# Recognition of an archaeal DUF4258 protein by an antibody Fv

A tyrosine, set in a helix among aspartates, is the most distinctive residue of this site on an archaeal DUF4258 domain-containing protein. Isoleucines and a pair of asparagines lie nearby.

Target sequence: MDILNKIKSAIIKGNINITDHADTRIVEWDISDDELYDSVLNGQVIEEYTDDKPFPSCLIYGMSNNKYIHSVWAYSEEQDIAVVITVYIPDKNKWIDYKIRK

Starting antibody Fv: VH: QVQLVQSGAEVKKPGSSVKVSCKTSGGTFKYYIINWVRQAPGQGPEWMGRVVVIFGATNYAQKFQGRITITADKSTSTAYMELSSLTSEDTAIYYCARGRSRSHPGGFHYWGQGTLVTVSS VL: QSVLTQPPSASGTPGQRVTISCSGSSSKYGISKMNWYQHLPGTAPKLLMSSDKPASSGVPARFSGSKSGTSASLAISGLRSEDEADYYCASWDISLNVVVFGGGTKLTVL

Predicted structure:
């Protein structure tokens, strides 16, 4: 099972931890937790960080409520828990179609 | 206003079961995670478990595994906690509680008024 | 299961700054938030702080929270008689996927 499917499964179970940094970013960008989760459930991985410590992570792109959302997630196999590392609205000057870095 | 309204106090005999209800208003129930916390006389709060309403997924504290069942009824916006095989050590005030959303595990912004369950012979 | 250890009591006089500590196992990834509750007899616990953030705009500014390693602190500056209450910390134990409450600190305002 790939990392995205494991993260989606954790969201369904409510096994989510939002880091203090990500929580600050969610407020800063005016994104609700439900908008974040919806963007992931219907989203796609656009970068993988398989060497991240302590857990592998990935950058997920998705939409919710006309917001184009990037979120970085890690997943703990041992604990079956998804961790939100950061969240932001992609800058149109830095991204083509919100998915490809210029 | 967001409210969680619980069922009334109960007196139970050892060996029986109790089922406490928690009716919610204000907001969209299916997005809630409903937690149950109890507090016995002279003791601190003790988390019992939770239900993720939209999916029906539950997670229970080890101490209560095998005798607790937490459910949610979306049609009535009501969560339930049932505790079986009661002993006098289960005498406590039982609370339902939730956060603003799925964030902040362990941070419960909204609490029911509490339900006193007394277990005596 | 993780244990959150609090001093059983604390005291201060009006106007003083008081701190209440909470220590225990920390999450490996820094993902445990320390929550602080005020509990008055006959009422449900009231969430005051989640880490360093107040739970609502109704929480007086004299309450502050901090975390350092496996320890967290709730500080009350400008102590008032109405602050006399029981205070509990709580955190998510990630390894067991449960929520743990501390044993509580009874704050007395002298």
């Amino acid at each position: 099972m790939d990392i995205l499917n494991k993260i989606k499964s954790a969201i369904i179970k409510g096994n989510i931890n939002i880091t203090d940094h990500a929580d600050t970013r969610i407020v800063e960008w005016d994104i609700s937790d439900d908008e974040l989760y919806d963007s992931v459930l219907n989203g796609q991985v656009i970068e993988e960080y398989t060497d991240d410590k302590p857990f592998p992570s990935c950058l997920i792109y998705g939409m919710s409520n006309n917001k184009y959302i990037h979120s970085v997630w890690a997943y703990s196999e041992e604990q079956d828990i998804a961790v939100v590392i950061t969240v932001y609205i992609p800058d149109k000057n830095k991204w083509i179609d919100y998915k490809i870095r210029k | 206003q967001v409210q969680l309204v619980q069922s009334g106090a109960e007196v139970k005999k050892p060996g029986s079961s109790v089922k406490v209800s928690c009716k919610t208003s204000g907001g969209t129930f299916k997005y809630y995670i409903i937690n149950w916390v109890r507090q016995a006389p002279g003791q601190g709060p003790e988390w019992m478990g939770r239900v993720v309403v939209i999916f029906g997924a539950t997670n229970y504290a080890q101490k209560f595994q095998g005798r607790i069942t937490i459910t949610a009824d979306k049609s009535t916006s009501t969560a339930y906690m049932e505790l079986s095989s009661l002993t006098s050590e289960d005498t406590a005030i039982y609370y339902c509680a939730r956060g603003r959303s799925r964030s902040h595990p362990g941070g419960f912004h909204y609490w029911g008024q509490g339900t006193l369950v007394t277990v005596s012979s | 299961q993780s244990v959150l250890t609090q001093p059983p009591s604390a005291s201060g006089t009006p106007g003083q700054r008081v701190t209440i500590s909470c220590s225990g196992s920390s999450s490996k990834y820094g993902i445990s938030k320390m929550n602080w509750y005020q509990h008055l007899p006959g009422t449900a616990p009231k969430l005051l702080m989640s880490s360093d953030k107040p739970a609502s705009s109704g929480v007086p500014a004299r309450f502050s929270g901090s975390k350092s390693g496996t320890s967290a602190s709730l500080a009350i500056s400008g102590l008032r008689s109405e602050d006399e209450a029981d205070y509990y910390c709580a955190s998510w134990d990630i390894s067991l996927n449960v929520v743990v409450f501390g044993g509580g600190t009874k704050l007395t305002v002298l």

All structures here are modeled, so every effect on binding is a prediction, not a measurement. Binder residues carry H: (heavy chain) or L: (light chain), target residues have no prefix, and numbering is sequential along each chain. Each candidate is made from, and compared with, the best design so far, called the incumbent.

## Candidate 1

Modeling of H:p.His104Lys/L:p.Ile31Leu indicates impaired binding. In the incumbent, H:His104 of CDR-H3 has no lasting target contact, while L:Ile31 of CDR-L1 rests against Asn17 and Val83. The candidate cannot be placed reliably, and either substitution could be responsible.

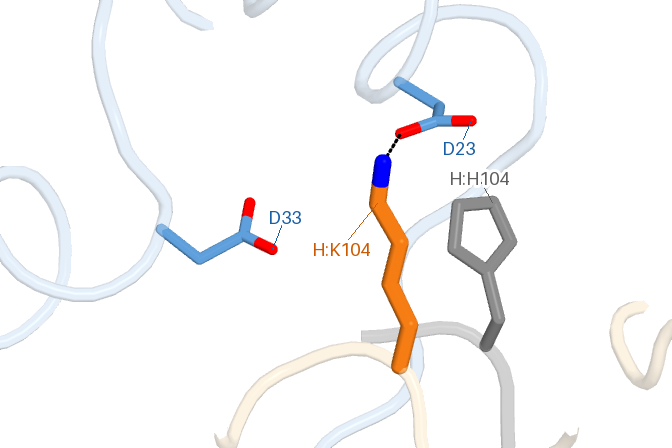
H:p.His104Lys near Asp23 and Asp33, with the old side chain gray, the new one orange and target residues blue. Here and below, any dashes link polar atoms that lie close in one sampled model; the text follows the consensus of the predictions, so the two can differ.

## Candidate 2

L:p.Tyr29Phe is predicted to leave the binder about level with the incumbent, which stays. The CDR-L1 tyrosine lies against Pro54, Phe55 and Val83. Phenylalanine keeps no steady contact, although H:Ser103 now meets Ile18. The hydroxyl appears dispensable.

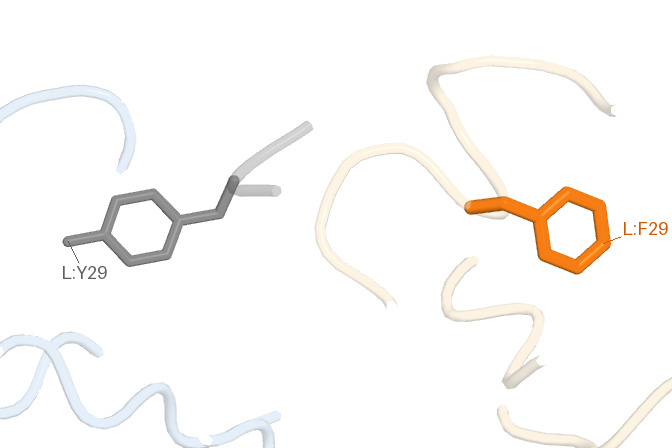
L:p.Tyr29Phe, with the old binder laid onto the new pose and no target residue close enough to draw.

## Candidate 3

The computed verdict on H:p.Tyr31Arg/L:p.Tyr29Thr is destabilizing. H:Tyr31 of CDR-H1 leans on Asp34, and L:Tyr29 covers the nonpolar patch around Phe55. Arginine might seem suited to an aspartate, but with both rings gone no dependable pose emerges.

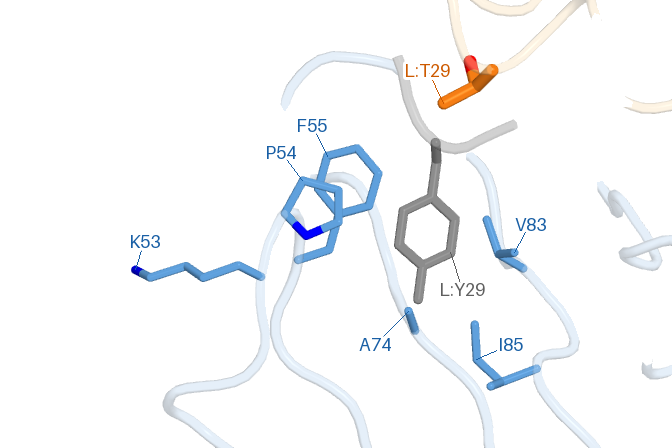
L:p.Tyr29Thr, laid onto the earlier pose near Pro54, Phe55 and Val83.

## Candidate 4

For L:p.Ser51Val, the model gives weaker binding. This CDR-L2 serine only grazes Asp20, and the valine variant's placement is uncertain. A branched, nonpolar group may be a poor neighbor for a carboxylate.

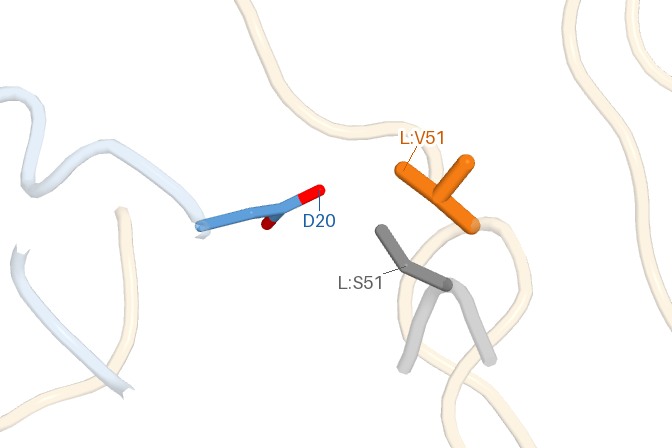
L:p.Ser51Val beside Asp20.

## Candidate 5

H:p.Val52Thr is expected to bind less well than the incumbent. The CDR-H2 valine brushes Ile12, Lys13 and Gly14, and the variant has no reliable pose. Threonine is similar in shape, so the cost may lie in putting a hydroxyl where a methyl sat.

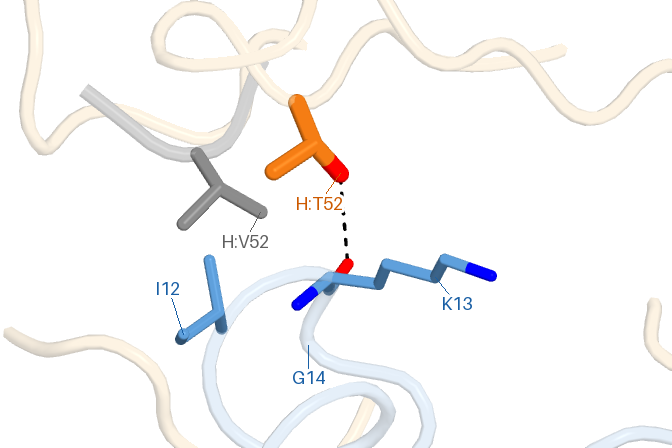
H:p.Val52Thr near Ile12, Lys13 and Gly14.

## Candidate 6

L:p.Tyr29Arg is predicted to destabilize the complex. A flexible cation replaces the ring lying against Pro54, Phe55 and Val83, and no clear pose results. Since phenylalanine is tolerated, this position may prefer an aromatic or uncharged side chain.

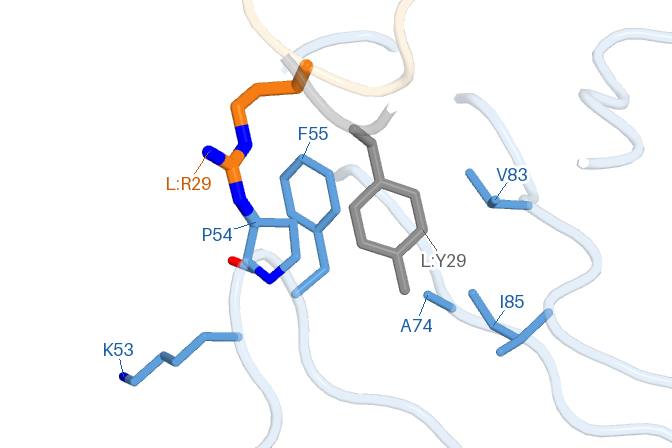
L:p.Tyr29Arg near Pro54, Phe55 and Val83.

## Candidate 7

Modeled binding declines with H:p.Arg50Tyr/H:p.Val52Ile. H:Arg50 of CDR-H2 hydrogen-bonds to Asn15 and the Gly14 backbone, an arrangement tyrosine is unlikely to reproduce. Enlarging H:Val52 may also contribute, and the candidate's uncertain pose cannot separate the two.

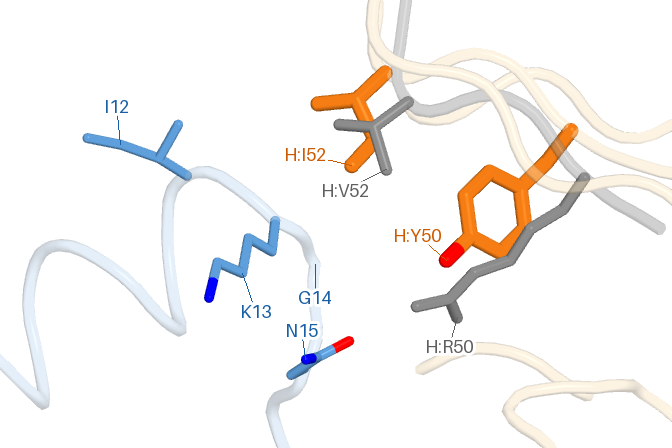
H:p.Arg50Tyr/H:p.Val52Ile beside Ile12, Lys13, Gly14 and Asn15.

## Candidate 8

H:p.Arg102Asn/L:p.Lys33Glu makes a binder predicted to be inferior to the incumbent. H:Arg102 of CDR-H3 lies against Tyr37, while L:Lys33 of CDR-L1 just reaches Ile18, Asp20 and Asp23. No convincing pose remains. Asparagine offers the ring less surface, and glutamate could repel the aspartates.

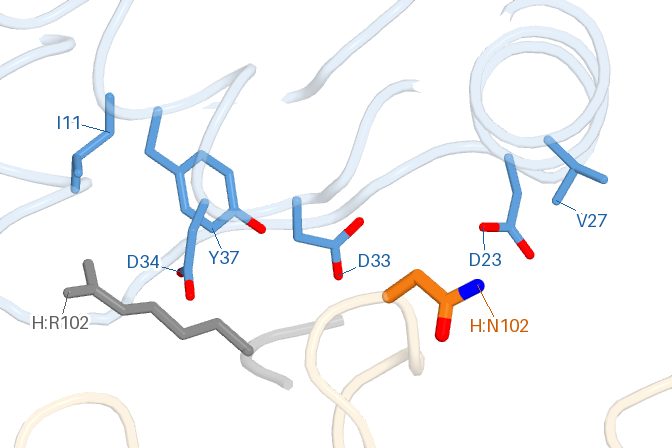
H:p.Arg102Asn, laid onto the earlier pose near Ile11, Asp33, Asp34 and Tyr37.

## Candidate 9

The prediction for H:p.Val52Tyr is unfavorable to binding. A large ring replaces the valine that skims Ile12, Lys13 and Gly14, and the pose becomes unreliable. Together with the threonine result, this suggests a preference for a compact, nonpolar residue.

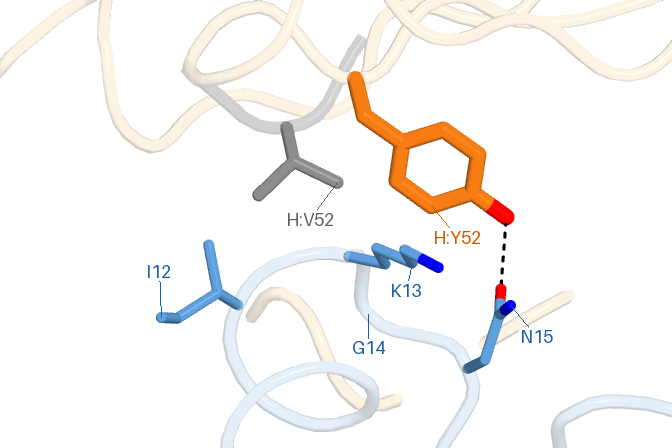
H:p.Val52Tyr near Ile12, Lys13, Gly14 and Asn15.

## Candidate 10

Modeling of L:p.Tyr29Val/L:p.Trp92Asn points to impaired binding. L:Trp92 of CDR-L3 spans Asn15, Ile16, Asn17 and Ile81, and L:Tyr29 covers the patch around Phe55. The smaller replacements give no trustworthy pose, plausibly because too much aromatic surface is lost.

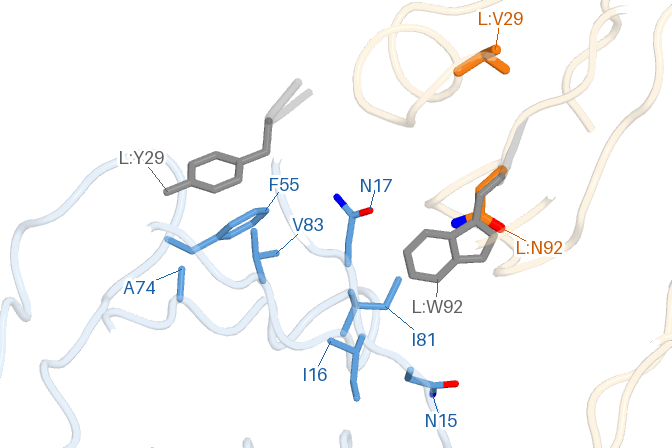
L:p.Tyr29Val/L:p.Trp92Asn, laid onto the earlier pose near Asn15, Asn17, Phe55 and Ile81.

## Candidate 11

H:p.Ala57Pro/L:p.Ile94Phe is predicted to bind better and becomes the incumbent. In CDR-H2, proline settles against Ile12 and Lys13, which alanine scarcely reaches. In CDR-L3, phenylalanine keeps the isoleucine's contacts with Gln79 and Ile81 and adds Asn17, while L:Trp92 loses Ile16, Asn17 and Ile81. Both rings may fill the interface better, but neither can be credited alone.

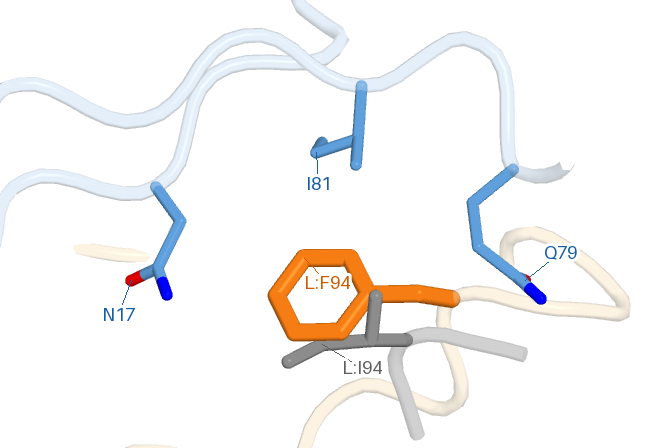
L:p.Ile94Phe beside Asn17, Gln79 and Ile81.

## Candidate 12

The computed verdict on L:p.Lys33Tyr is strongly destabilizing. In the new incumbent, this lysine forms salt bridges with Asp20 and Asp23 and hydrogen-bonds to the Ile18 backbone. The neutral tyrosine yields no reliable pose, suggesting that the acidic pair needs a positive partner here.

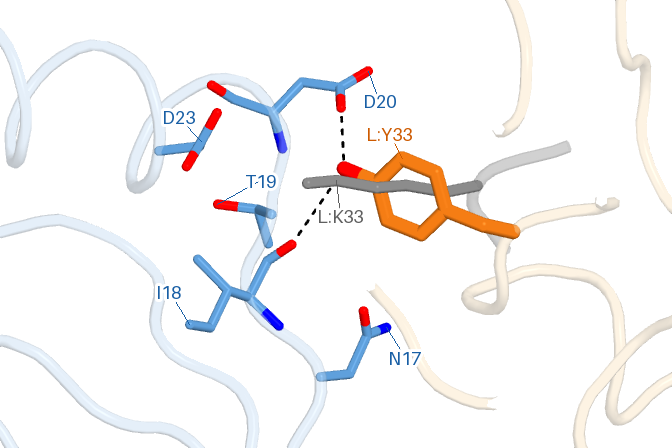
L:p.Lys33Tyr near Ile18, Asp20 and Asp23.

## Candidate 13

Modeled binding improves with H:p.Ser103Arg/L:p.Lys28Phe, and both substitutions are carried forward. The CDR-H3 serine only grazes Asp33, whereas arginine lies along Ile18, Ile26 and Asp33 and forms salt bridges with Asp23 and Asp33. L:Lys33 gives up its own bridge to Asp23. In CDR-L1, L:Lys28 brushes Gln79, and its replacement has no steady contact. Arginine is the likelier contributor, though it is not tested alone.

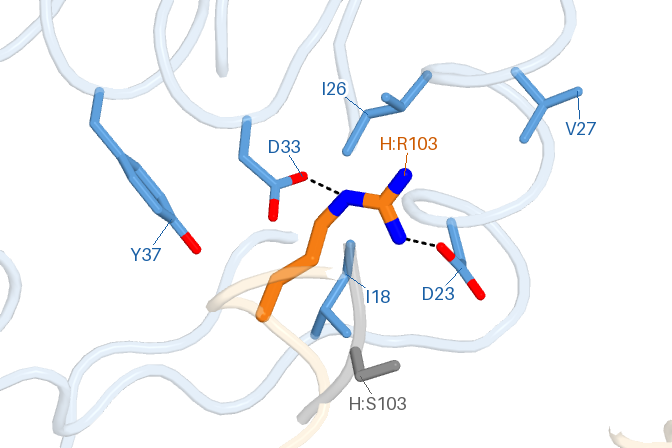
H:p.Ser103Arg among Ile18, Asp23, Ile26 and Asp33, with the old binder laid onto the new pose.

## Candidate 14

H:p.Val52Ala/H:p.Phe55Arg is expected to bind far less well than the incumbent. H:Phe55 of CDR-H2 rests on Ile12, but arginine makes no lasting contact. Alanine still skims Ile12 and Lys13 but misses Gly14. H:Arg50 loses its hydrogen bond to the Lys13 backbone, and H:Arg102 its salt bridge to Asp34.

New contacts from H:Phe29 to Asp33, Asp34 and Tyr37 apparently do not compensate, nor does relief of the like-charge approach between L:Asp52 and Asp20. Lost nonpolar cover around Ile12 is a plausible cause.

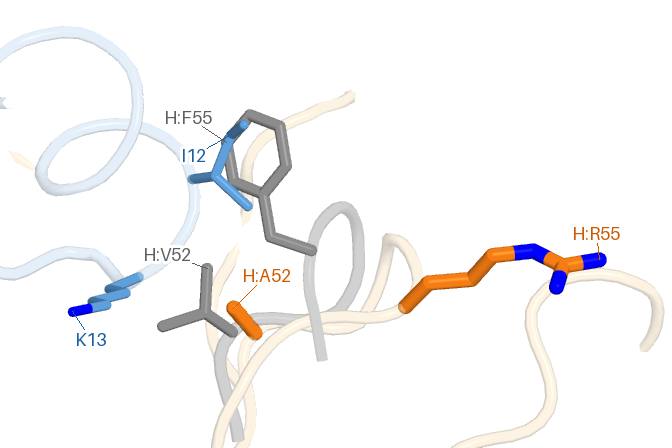
H:p.Val52Ala/H:p.Phe55Arg near Ile12 and Lys13, with the old binder laid onto the new pose.

## Candidate 15

H:p.Asn59Tyr/L:p.Ile31Glu is predicted to be strongly destabilizing. H:Asn59 of CDR-H2 has only marginal contact with Lys13, as L:Ile31 now does with Asn17 and Val83. The candidate cannot be placed with confidence. Glutamate may be unwelcome beside Val83, but such light contacts do not explain so large an effect.

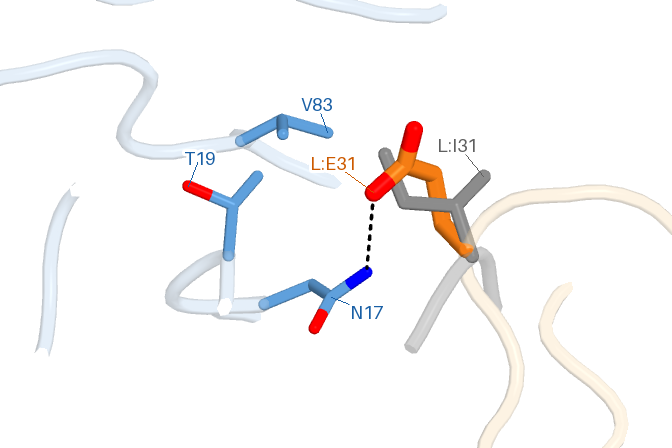
L:p.Ile31Glu near Asn17, Thr19 and Val83.

## Candidate 16

For H:p.Ile33Asn/H:p.Arg50Gln, the model gives much weaker binding and no dependable pose. H:Ile33 of CDR-H1 just reaches Gly14, while H:Arg50 hydrogen-bonds to the backbone of Lys13 and Gly14. Glutamine, shorter and uncharged, may fail to hold both carbonyls, although the asparagine could share responsibility.

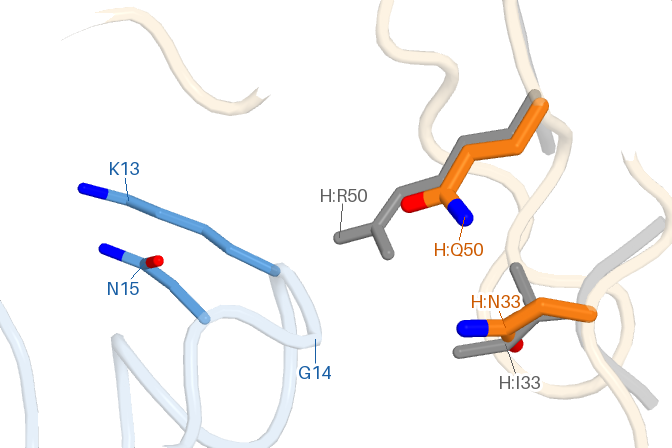
H:p.Ile33Asn/H:p.Arg50Gln near Lys13, Gly14 and Asn15.

## Candidate 17

H:p.Arg102Leu is predicted to make the binder far superior to the incumbent, and it is kept. The arginine has a backbone hydrogen bond to Asp33, a salt bridge to Asp34 and contact with Tyr37. Leucine gives up the polar links and nestles among Ile11, Ile16 and Tyr37.

H:Lys30 and H:Tyr31 gain backbone hydrogen bonds to Asp34, and H:Lys30 forms a salt bridge with Asp38. H:Arg103 loses touch with Ile26, and L:Asp52 is no longer close to Asp20. The inference is that filling a hydrophobic recess is worth more than the arginine's salt bridge, especially with CDR-H1 engaging the nearby acids.

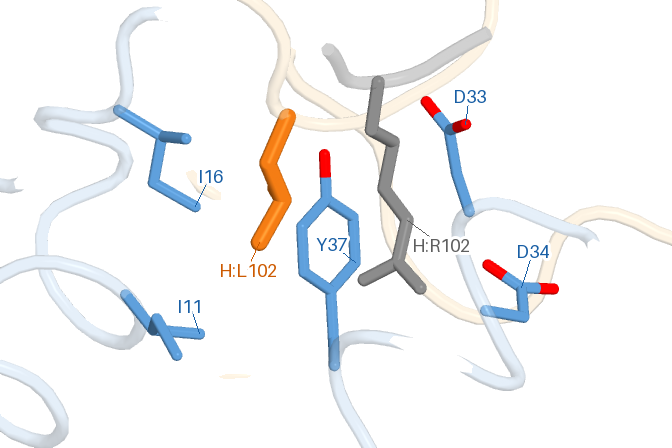
H:p.Arg102Leu among Ile11, Ile16, Asp33, Asp34 and Tyr37.

## The resulting design

Candidate 17 is the best overall, with a confidently modeled interface and predicted binding far better than at the start. It carries H:p.Ala57Pro/H:p.Arg102Leu/H:p.Ser103Arg/L:p.Lys28Phe/L:p.Ile94Phe.

Final sequences: VH: QVQLVQSGAEVKKPGSSVKVSCKTSGGTFKYYIINWVRQAPGQGPEWMGRVVVIFGPTNYAQKFQGRITITADKSTSTAYMELSSLTSEDTAIYYCARGRSLRHPGGFHYWGQGTLVTVSS VL: QSVLTQPPSASGTPGQRVTISCSGSSSFYGISKMNWYQHLPGTAPKLLMSSDKPASSGVPARFSGSKSGTSASLAISGLRSEDEADYYCASWDFSLNVVVFGGGTKLTVL

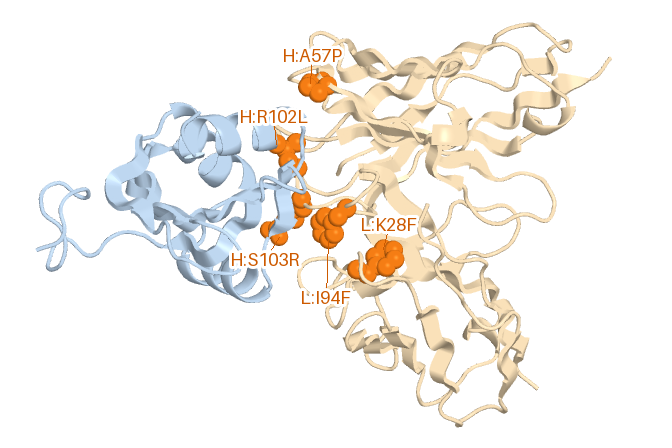
The whole final complex, with the target pale blue, the binder pale orange and side chains that differ from the start as orange spheres.

## What the target asks of a binder

The predictions favor nonpolar side chains at the target's isoleucines. The clearest case is H:Leu102, between Ile11, Ile16 and Tyr37. H:Phe55 and H:Pro57 cover Ile12, the compact H:Val52 meets Lys13, and L:Phe94 covers Ile81.

The aspartates are best met by cations: L:Lys33 at Asp20 and Asp23, H:Arg103 at Asp23 and Asp33, and H:Lys30 at Asp38. H:Tyr31 lies along Asp34, Tyr37, Asp38 and Leu41, hydrogen-bonding to both acids. H:Arg50 supplies hydrogen bonds to Asn15 and the backbone of Lys13 and Gly14, while L:Ile31 and H:His104 rest against Asn17.

The models disfavor losing the charge of L:Lys33, putting polar or bulky groups in place of H:Val52, and substituting valine for L:Ser51 or arginine for L:Tyr29. Replacing H:Arg50, H:Phe55, H:Tyr31, L:Ile31 or L:Trp92 also looks risky, though that evidence comes only from paired substitutions. Positive charge is favored selectively: beside Tyr37, leucine is predicted to serve far better than a salt-bridged arginine.